# Nanobody edits on a strand surface of an IS110 family transposase

The surface this nanobody covers is built mostly from β-strands, with adjoining loops, on an IS110 family transposase from Rhodobacterales. It mixes hydrophobic side chains with charged groups and accessible backbone. The target sequence may represent just one domain of the protein.

Target sequence: MQDTTGIDISKPVLDAFQLATGEHRQFPNDKPGCKALMRWIGKAPARVVFEPTGPCHRLLEQSLTRAGIAIVKVKPRYTNGH

Starting nanobody: QVQLQESGGGLVEAGGSLRLSCLGSGLDLSGKPMGWFRQAPGKEREFVASIFESLGLTNYADSVKGRFTISRDNAKNTVYLQMSSLKPEDTAVYYCAGPPYGNTNVWGQGTQVTVSS

The predicted pose of the binder on its target:
Amino acid sequence: MQDTTGIDISKPVLDAFQLATGEHRQFPNDKPGCKALMRWIGKAPARVVFEPTGPCHRLLEQSLTRAGIAIVKVKPRYTNGH
Amino acid sequence: QVQLQESGGGLVEAGGSLRLSCLGSGLDLSGKPMGWFRQAPGKEREFVASIFESLGLTNYADSVKGRFTISRDNAKNTVYLQMSSLKPEDTAVYYCAGPPYGNTNVWGQGTQVTVSS
Repeated sequence: MQDTTGIDISKPVLDAFQLATGEHRQFPNDKPGCKALMRWIGKAPARVVFEPTGPCHRLLEQSLTRAGIAIVKVKPRYTNGH
Repeated sequence: QVQLQESGGGLVEAGGSLRLSCLGSGLDLSGKPMGWFRQAPGKEREFVASIFESLGLTNYADSVKGRFTISRDNAKNTVYLQMSSLKPEDTAVYYCAGPPYGNTNVWGQGTQVTVSS
């Protein structure tokens, strides 16, 4: 089973949830916070899912890409246009 | 005061169905991840299912895939676990866990599910 972490991204924080364990943790949305998040996710093969939020997701995306962690960006299906 | 309250457990024959409910009070569950866990006597608590509705994510333990469905009703502030094709090994106390305040999960008191052969 692929290990999936869903992340709710805001300007100050990253709220991460590991679907396989039900564990939740919050990290600062900065370089040290992203590093701590990746350590908490653990080693590959991990998959991270988040909704793109303008510039707020760029640091996280860069960090995940550099670590070779798969990224899935989702459209806001719960706010689907209307 | 944040509270989660499970309900819907009971005694059911193998092959039967039950729907568990997890009602939140003092805690707005909208858009937040929720999970179901279970603990059989003498065993460690194990993951059953989770939902991160705002991201459209669900996950299930391999042992329940295809038999259990997690869902939620935000208007009622409630998360459900629909269980079907129940087996004796599904017998356990079922707990829901909600989004943390202060980086710890909020847990309910549990509801007993007993599946007889």

Numbering runs sequentially along each chain and follows no antibody scheme. All structures and binding effects described here are computed predictions, not experimental measurements.

At the start, the binder's CDR2 lies across target Gly6, Asp8, Phe17, Leu19, Val49 and Phe50, while CDR1 also meets target Phe17. Framework residues Phe37 and Phe47 of the binder cover the target's stretch from Leu19 to Gly22, and CDR3 reaches target His24 and Gln26. Each step edits the baseline, meaning the best binder so far.

## Step 1: glutamate 53 to tyrosine, proline 100 to glutamate

Glu53 in CDR2 has no steady target contact, and Pro100 in CDR3 rests on target His24. Basically, changing them to tyrosine and glutamate pushes predicted binding nowhere, and the baseline stays. Tyr53 reaches target Thr79, while Glu100 only grazes target His24. A gain may offset a loss, or neither contact may matter much.

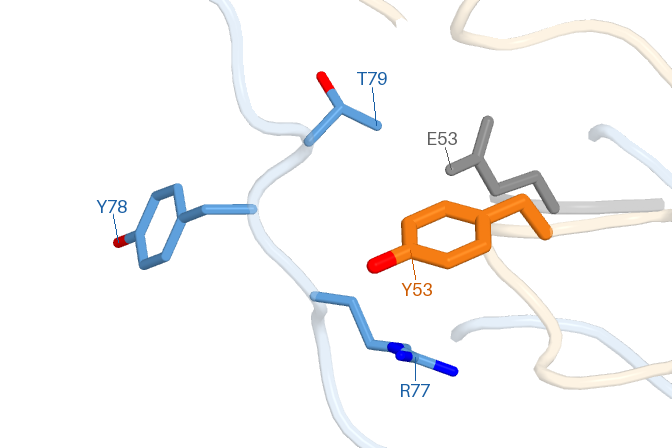
Glutamate 53 to tyrosine, with the old side chain in gray, the new one in orange, and target Arg77, Tyr78 and Thr79 in blue. Only one of the repeated predictions is pictured each time, with dashes for its possible hydrogen bonds; the description keeps to bonds found in a majority of the models.

## Step 2: serine 50 to glutamine, phenylalanine 52 to leucine

In CDR2, Ser50 touches target Phe17 and Leu19 and hydrogen-bonds to the latter's backbone. Phe52 covers target Gly6, Asp8 and Phe17. As long as glutamine and leucine replace them, the binder is expected to underperform the baseline, so both edits are dropped. The variant cannot be placed reliably on the target. Losing a short hydrogen-bonding group or a broad ring could each be responsible.

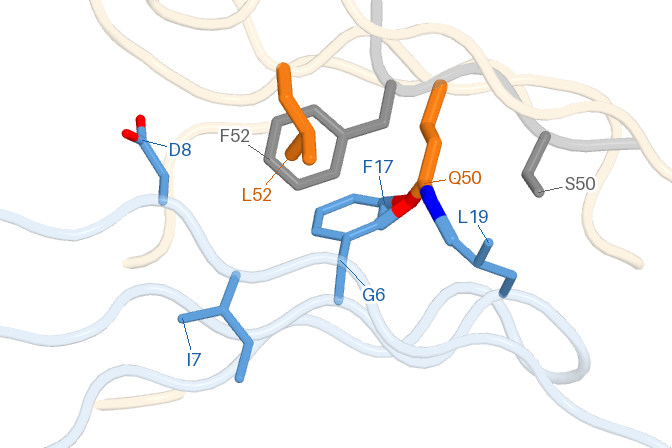
Serine 50 to glutamine and phenylalanine 52 to leucine, beside target Gly6, Asp8, Phe17 and Leu19.

## Step 3: serine 50 to tryptophan, leucine 57 to isoleucine

Ser50 bonds to the backbone of target Leu19, and Leu57, also in CDR2, lies against target Leu19 and Val49. The tryptophan and isoleucine variant is about equal to the baseline in modelled binding and is not kept.

The binder shifts. Trp50 leans on target Phe17 and Gly22 and bonds to the latter's backbone, while Ile57 retains only target Leu19. Binder Pro33, Phe47 and Leu55 gain contacts as Phe37 and Pro100 lose them, which suggests an exchange between comparable arrangements.

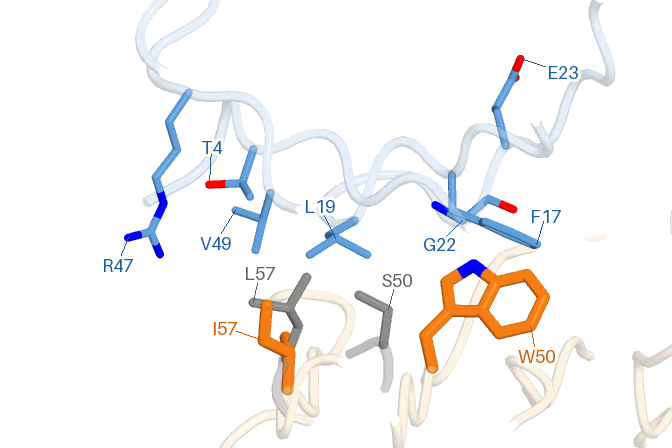
Serine 50 to tryptophan and leucine 57 to isoleucine, with target Phe17, Leu19, Gly22 and Val49.

## Step 4: threonine 58 to isoleucine, proline 100 to threonine

Thr58 in CDR2 skims target Leu19, and Pro100 sits on target His24. The prediction for isoleucine and threonine in their places: a probable wash, leaving the baseline as it is. Ile58 remains marginal, Thr100 only brushes target His24 and Gln26, and binder Phe47 picks up target Gly22. The proline's contact again appears dispensable.

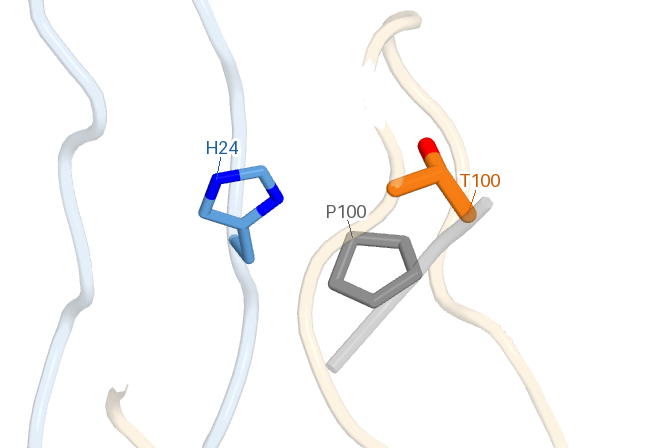
Proline 100 to threonine, beside target His24.

## Step 5: glutamate 53 to arginine, leucine 55 to serine

Glu53 has no regular partner, whereas Leu55 in CDR2 nestles against target Gly6 and Phe50. Checked in silico, the arginine and serine pair looks like a downgrade and is set aside. No dependable binding geometry emerges. Serine would leave a hydrophobic patch poorly covered, though this step cannot separate that from the charge reversal.

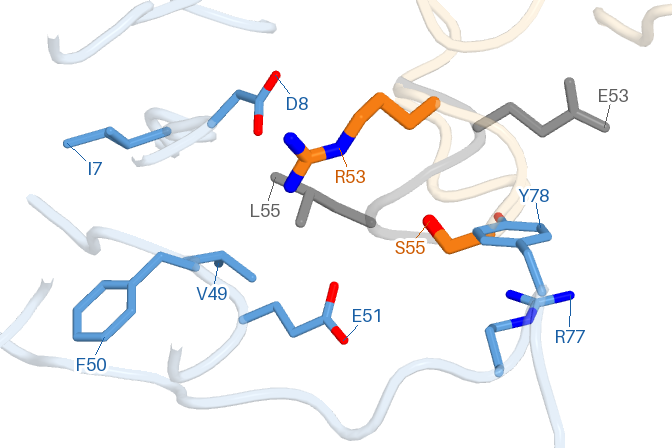
Glutamate 53 to arginine and leucine 55 to serine, laid onto the baseline pose near target Asp8, Val49, Phe50, Glu51 and Arg77.

## Step 6: phenylalanine 52 to leucine, leucine 55 to valine

Phe52 and Leu55 both touch target Gly6, and between them also reach target Asp8, Phe17 and Phe50. In the leucine and valine variant, the binder's predicted hold is weaker, so the baseline stands. Its position on the target is uncertain. Because glycine has no side chain, the binder probably has to supply the bulk here, and both edits remove some.

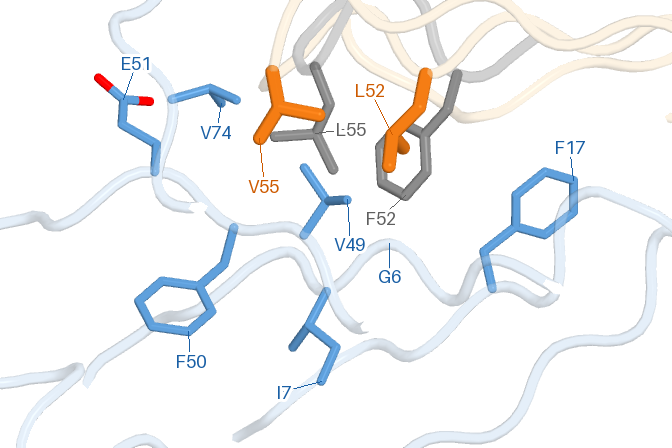
Phenylalanine 52 to leucine and leucine 55 to valine, with target Gly6, Phe17, Val49 and Phe50.

## Step 7: leucine 55 to serine

Leu55, the neighbor of target Gly6 and Phe50, now changes alone. Serine pushes computed binding downward and is discarded. No clear pose remains. This edit is therefore harmful even without the arginine of step 5, probably because a small hydroxyl side chain cannot replace leucine's buried nonpolar surface.

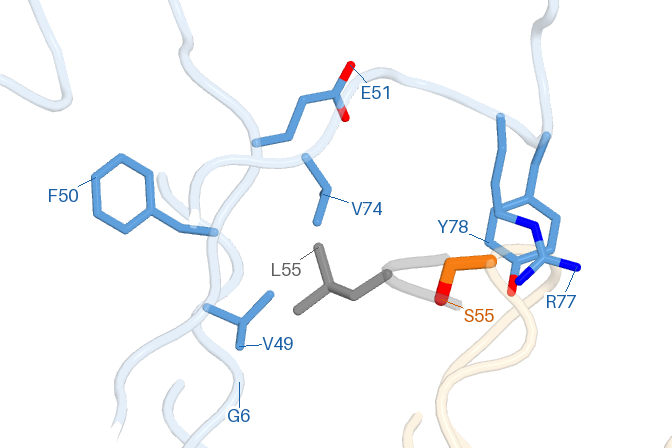
Leucine 55 to serine, laid onto the baseline pose near target Gly6, Val49 and Phe50.

## Step 8: leucine 57 to tyrosine

Leu57 spans target Leu19 and Val49. As long as tyrosine takes its place, the binder is predicted to trail the baseline, and leucine stays. The new contacts cannot be assigned reliably. A long, rigid ring with a polar tip may fit these branched aliphatic partners less well than leucine does.

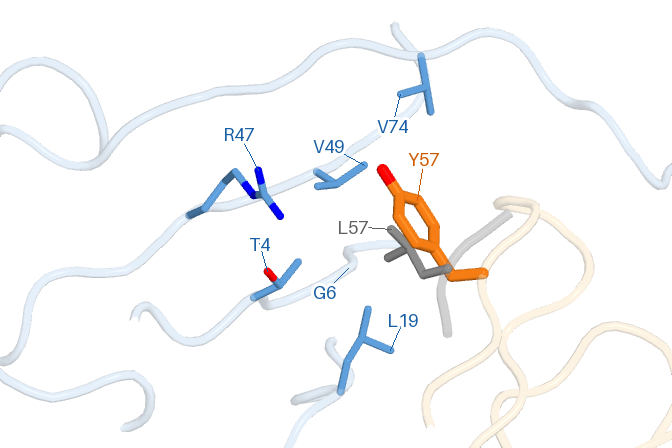
Leucine 57 to tyrosine, with target Thr4, Leu19, Arg47 and Val49.

## Step 9: asparagine 105 to methionine

Asn105 in CDR3 makes only glancing contact with target Gly22 and His24. The methionine variant is a stronger predicted binder and becomes the baseline. Met105 settles against target His24, while binder Phe47 gains packing with target Gly22 and binder Asn103 with target Gln26. The longer, flexible, nonpolar side chain plausibly covers a histidine ring that the short amide hardly reaches.

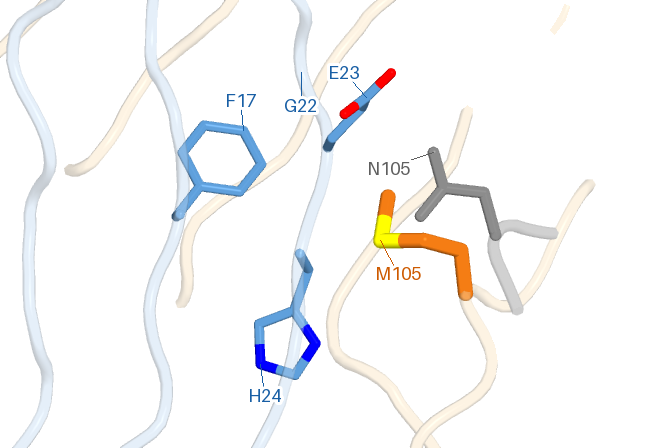
Asparagine 105 to methionine, with target Phe17, Gly22, Glu23 and His24.

## Step 10: threonine 58 to glutamine, tyrosine 101 to arginine

In this baseline, neither Thr58 in CDR2 nor Tyr101 in CDR3 touches the target consistently. Glutamine and arginine, as modelled on the target: a probable improvement, and both are carried forward. Gln58 merely brushes target Leu19, and Arg101 finds no lasting partner. The contacts do not explain the gain, and neither edit can be credited alone.

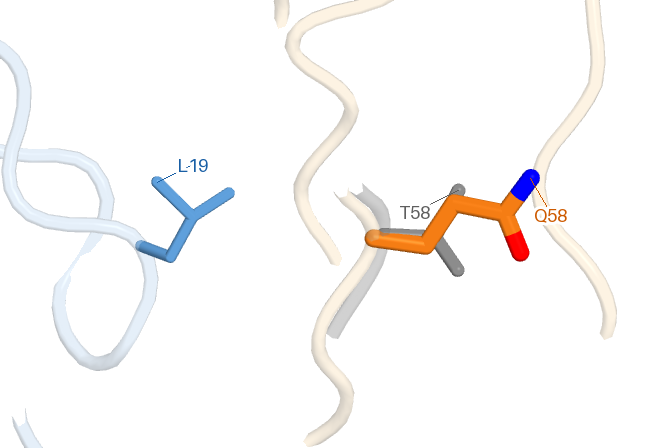
Threonine 58 to glutamine, beside target Leu19.

## Step 11: methionine 34 to isoleucine

Met34 in CDR1 lies just within reach of target Phe17. Checked computationally, isoleucine looks like a downgrade and is left out. Its contact with the target is equally faint, so the interface offers no explanation. This position usually points into a nanobody's core, where a β-branched side chain might disturb the support for CDR1.

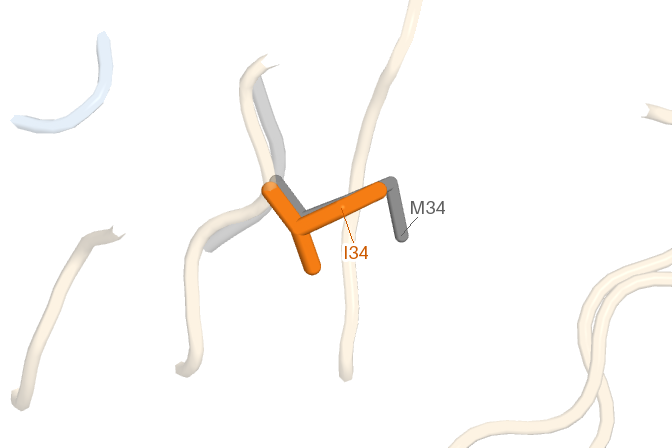
Methionine 34 to isoleucine, with no target residue close enough to be drawn.

## Step 12: serine 54 to arginine, proline 100 to leucine

Ser54 in CDR2 grazes target Val74, and Pro100 still rests on target His24. In the arginine and leucine variant, the binder's predicted hold is far stronger, and both edits join the baseline.

Arg54 forms salt bridges with target Asp8 and Glu51. Leu100 has no steady contact, and binder Pro99 takes over target His24 as binder Met105 loses it. Arginine's reach and broad charged head suit a pair of carboxylates, making the salt bridges an attractive explanation. Neither edit is tried alone, however, and the rearranged CDR3 contacts may also contribute.

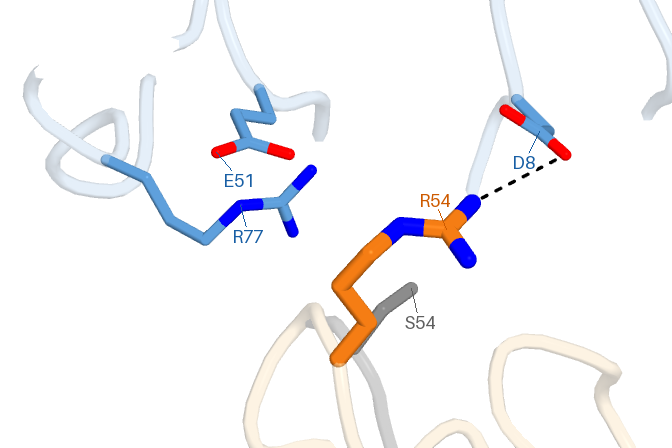
Serine 54 to arginine, with target Asp8, Glu51 and Arg77.

## Step 13: proline 33 to histidine, leucine 57 to phenylalanine

Pro33 in CDR1 lies against target Phe17, and Leu57 now touches target Thr4 as well as Leu19 and Val49. The histidine and phenylalanine variant is computed to be a far weaker binder than the baseline and is dropped. It has no trustworthy placement. Both edits put larger, aromatic side chains into existing contacts, so crowding at either site is plausible.

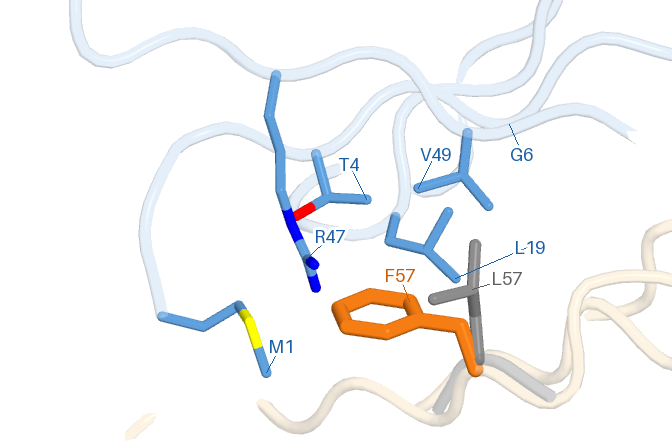
Leucine 57 to phenylalanine, laid onto the baseline pose near target Thr4, Leu19 and Val49.

## Step 14: proline 33 to valine

Here Pro33, the partner of target Phe17, is the only residue changed. The prediction for valine on the target: probable impairment, and a large one, so proline stays. The modelled complex is too uncertain to show new contacts. Since valine is also small and nonpolar, the loss suggests that proline's ring shape or its restraint of the backbone matters.

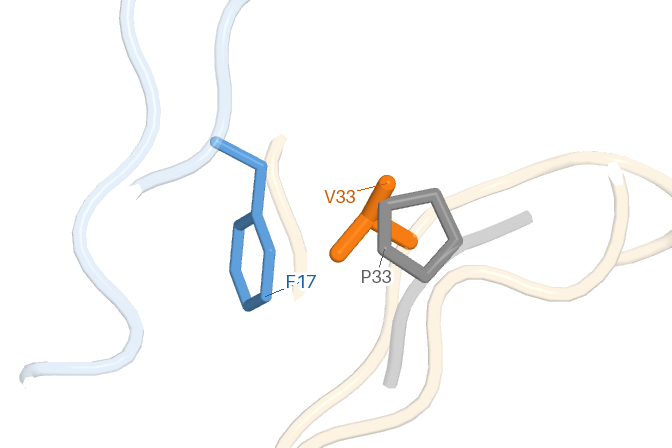
Proline 33 to valine, beside target Phe17.

## Step 15: serine 50 to valine, leucine 55 to phenylalanine

Ser50 touches target Phe17 and bonds to the backbone of target Leu19, while Leu55 now covers target Gly6, Val49 and Phe50. Checked in silico, valine and phenylalanine look like a major downgrade and are not adopted. No convincing pose is found. Valine lacks serine's hydroxyl and phenylalanine changes the shape of a fitted contact, so either could account for the loss.

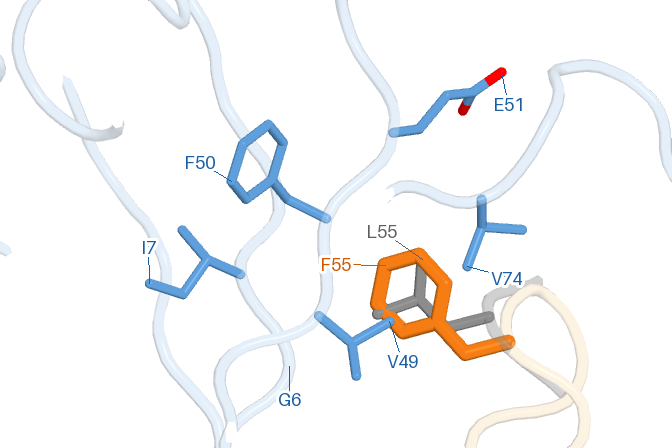
Leucine 55 to phenylalanine, with target Gly6, Val49, Phe50 and Val74.

## Step 16: leucine 55 to tyrosine, asparagine 103 to serine

Leu55 sits on target Gly6, Val49 and Phe50. Asn103 in CDR3 lies against target Gln26 and hydrogen-bonds to its backbone. In the tyrosine and serine variant, the modelled hold is weaker, and the baseline is retained.

Tyr55 keeps leucine's partners and adds target Ile7, Glu51 and Val74, with hydrogen bonds to target Asp8 and the backbones of Ile7 and Glu51. Binder Phe52 also gains target Leu19. Ser103 still touches target Gln26 but loses the backbone bond. That loss may outweigh the additions, or tyrosine may intrude on the acidic pair used by binder Arg54. A busier interface does not guarantee a better prediction.

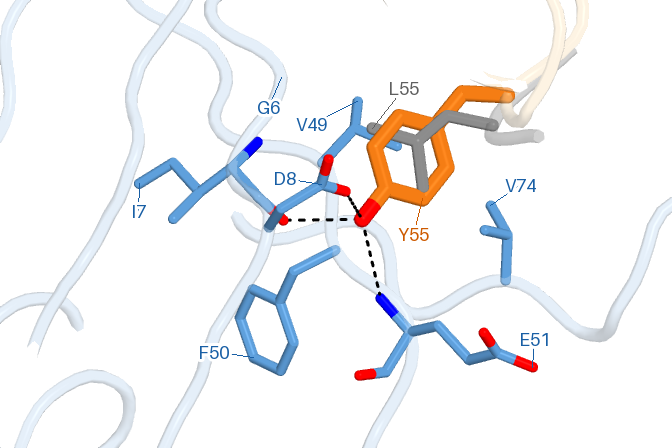
Leucine 55 to tyrosine, with target Gly6, Ile7, Asp8, Val49, Phe50, Glu51 and Val74.

## Step 17: phenylalanine 52 to serine

Phe52 bridges target Gly6 and Phe17. Basically, serine pushes predicted binding sharply downward and is rejected. The binder no longer has a well-defined position. This single edit supports what steps 2 and 6 suggest: the ring probably fills the space above the target's glycine while meeting its aromatic neighbor.

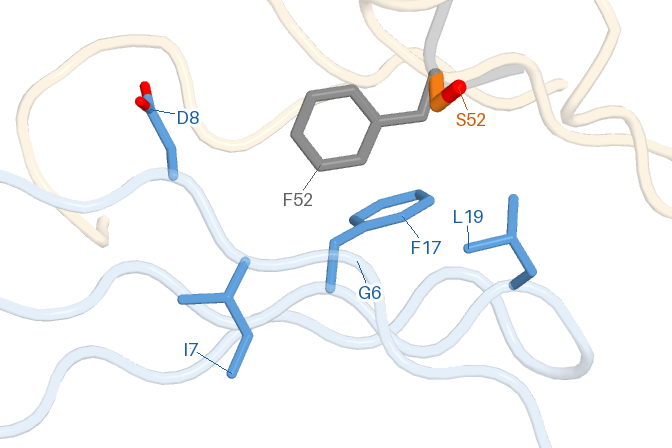
Phenylalanine 52 to serine, laid onto the baseline pose near target Gly6, Asp8 and Phe17.

## Step 18: phenylalanine 52 to glycine, leucine 57 to histidine

Phe52 covers target Gly6 and Phe17, and Leu57 covers target Thr4, Leu19 and Val49. As long as glycine and histidine are included, the binder is expected to fall far below the baseline, so neither is kept. The binding geometry is unresolved. Removing one side chain and making the other polar likely undermines adjoining hydrophobic contacts.

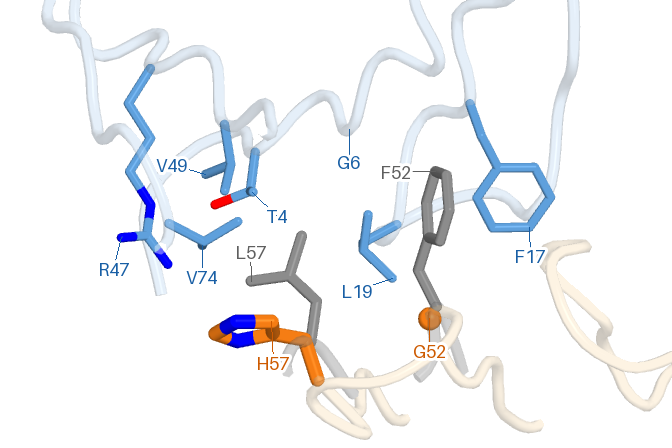
Phenylalanine 52 to glycine and leucine 57 to histidine, laid onto the baseline pose near target Gly6, Phe17, Leu19 and Val49.

## Step 19: phenylalanine 52 to valine, leucine 55 to valine

Phe52 and Leu55 share target Gly6, with target Phe17, Val49 and Phe50 as their other partners. The double valine variant is a far weaker predicted binder than the baseline and is discarded. Its contacts cannot be read with confidence. Hydrophobic character alone seems insufficient, as valine probably lacks the reach to cover this surface.

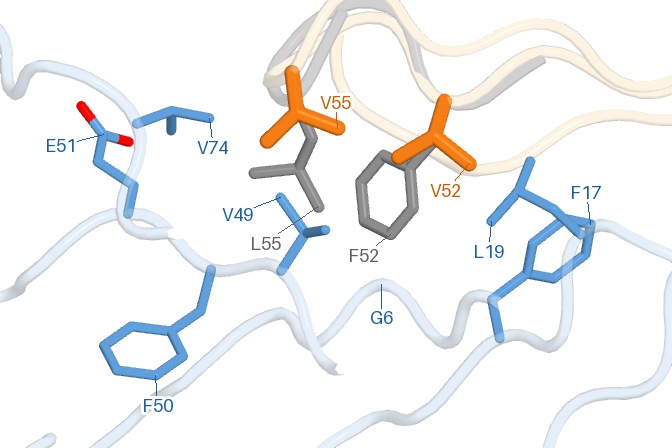
Phenylalanine 52 to valine and leucine 55 to valine, laid onto the baseline pose near target Gly6, Phe17, Val49 and Phe50.

## The design with the retained edits

The overall best design is the baseline from step 12. It carries serine 54 to arginine, threonine 58 to glutamine, proline 100 to leucine, tyrosine 101 to arginine and asparagine 105 to methionine. It is predicted to bind far better than the starting nanobody, with moderate confidence in the modelled interface.

Final sequence: QVQLQESGGGLVEAGGSLRLSCLGSGLDLSGKPMGWFRQAPGKEREFVASIFERLGLQNYADSVKGRFTISRDNAKNTVYLQMSSLKPEDTAVYYCAGPLRGNTMVWGQGTQVTVSS

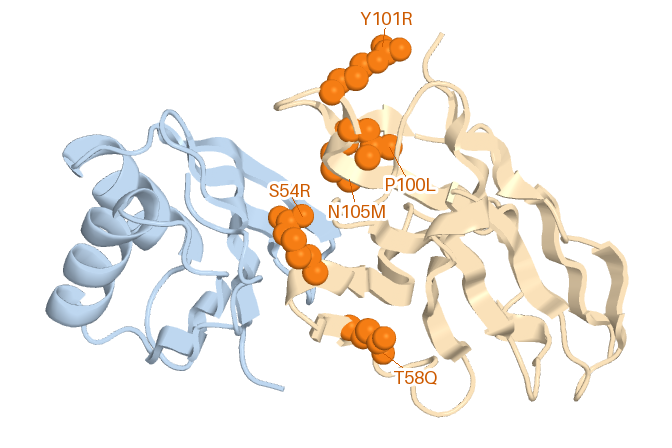
The whole final complex, with the target in pale blue, the binder in pale orange, and side chains that differ from the start as orange spheres.

## What this target wants from a binder

The predictions favor a closely fitted hydrophobic center. On the binder, that means proline at 33 against target Phe17, phenylalanine at 52 over target Gly6 and Phe17, and leucines at 55 and 57 across target Gly6, Leu19, Val49 and Phe50. Each of these positions has a single edit that lowers predicted binding. Binder Phe37 and Phe47 extend the cover over target Ala20 to Gly22, though neither is tested.

Around that center, the favored design uses short polar side chains to engage the backbone: binder Ser50 and Asn59 at target Leu19, and binder Asn103 at target Gln26. Their separate contributions are unknown, and tryptophan at 50 is tolerated alongside isoleucine at 57 in a shifted pose.

The predicted gains arise mostly at positions that begin with little contact. They favor a long, positive side chain at 54 facing target Asp8 and Glu51, tested only together with leucine at 100. Methionine at 105 helps on its own, although its contact with target His24 does not persist. Glutamine at 58 and arginine at 101 help as a pair for unclear reasons.

The predictions disfavor shrinking binder positions 52 or 55, placing an aromatic ring at 57, replacing Pro33, and putting isoleucine at 34. Aromatic residues at 55 appear only in losing pairs, so leucine remains the best-supported choice there.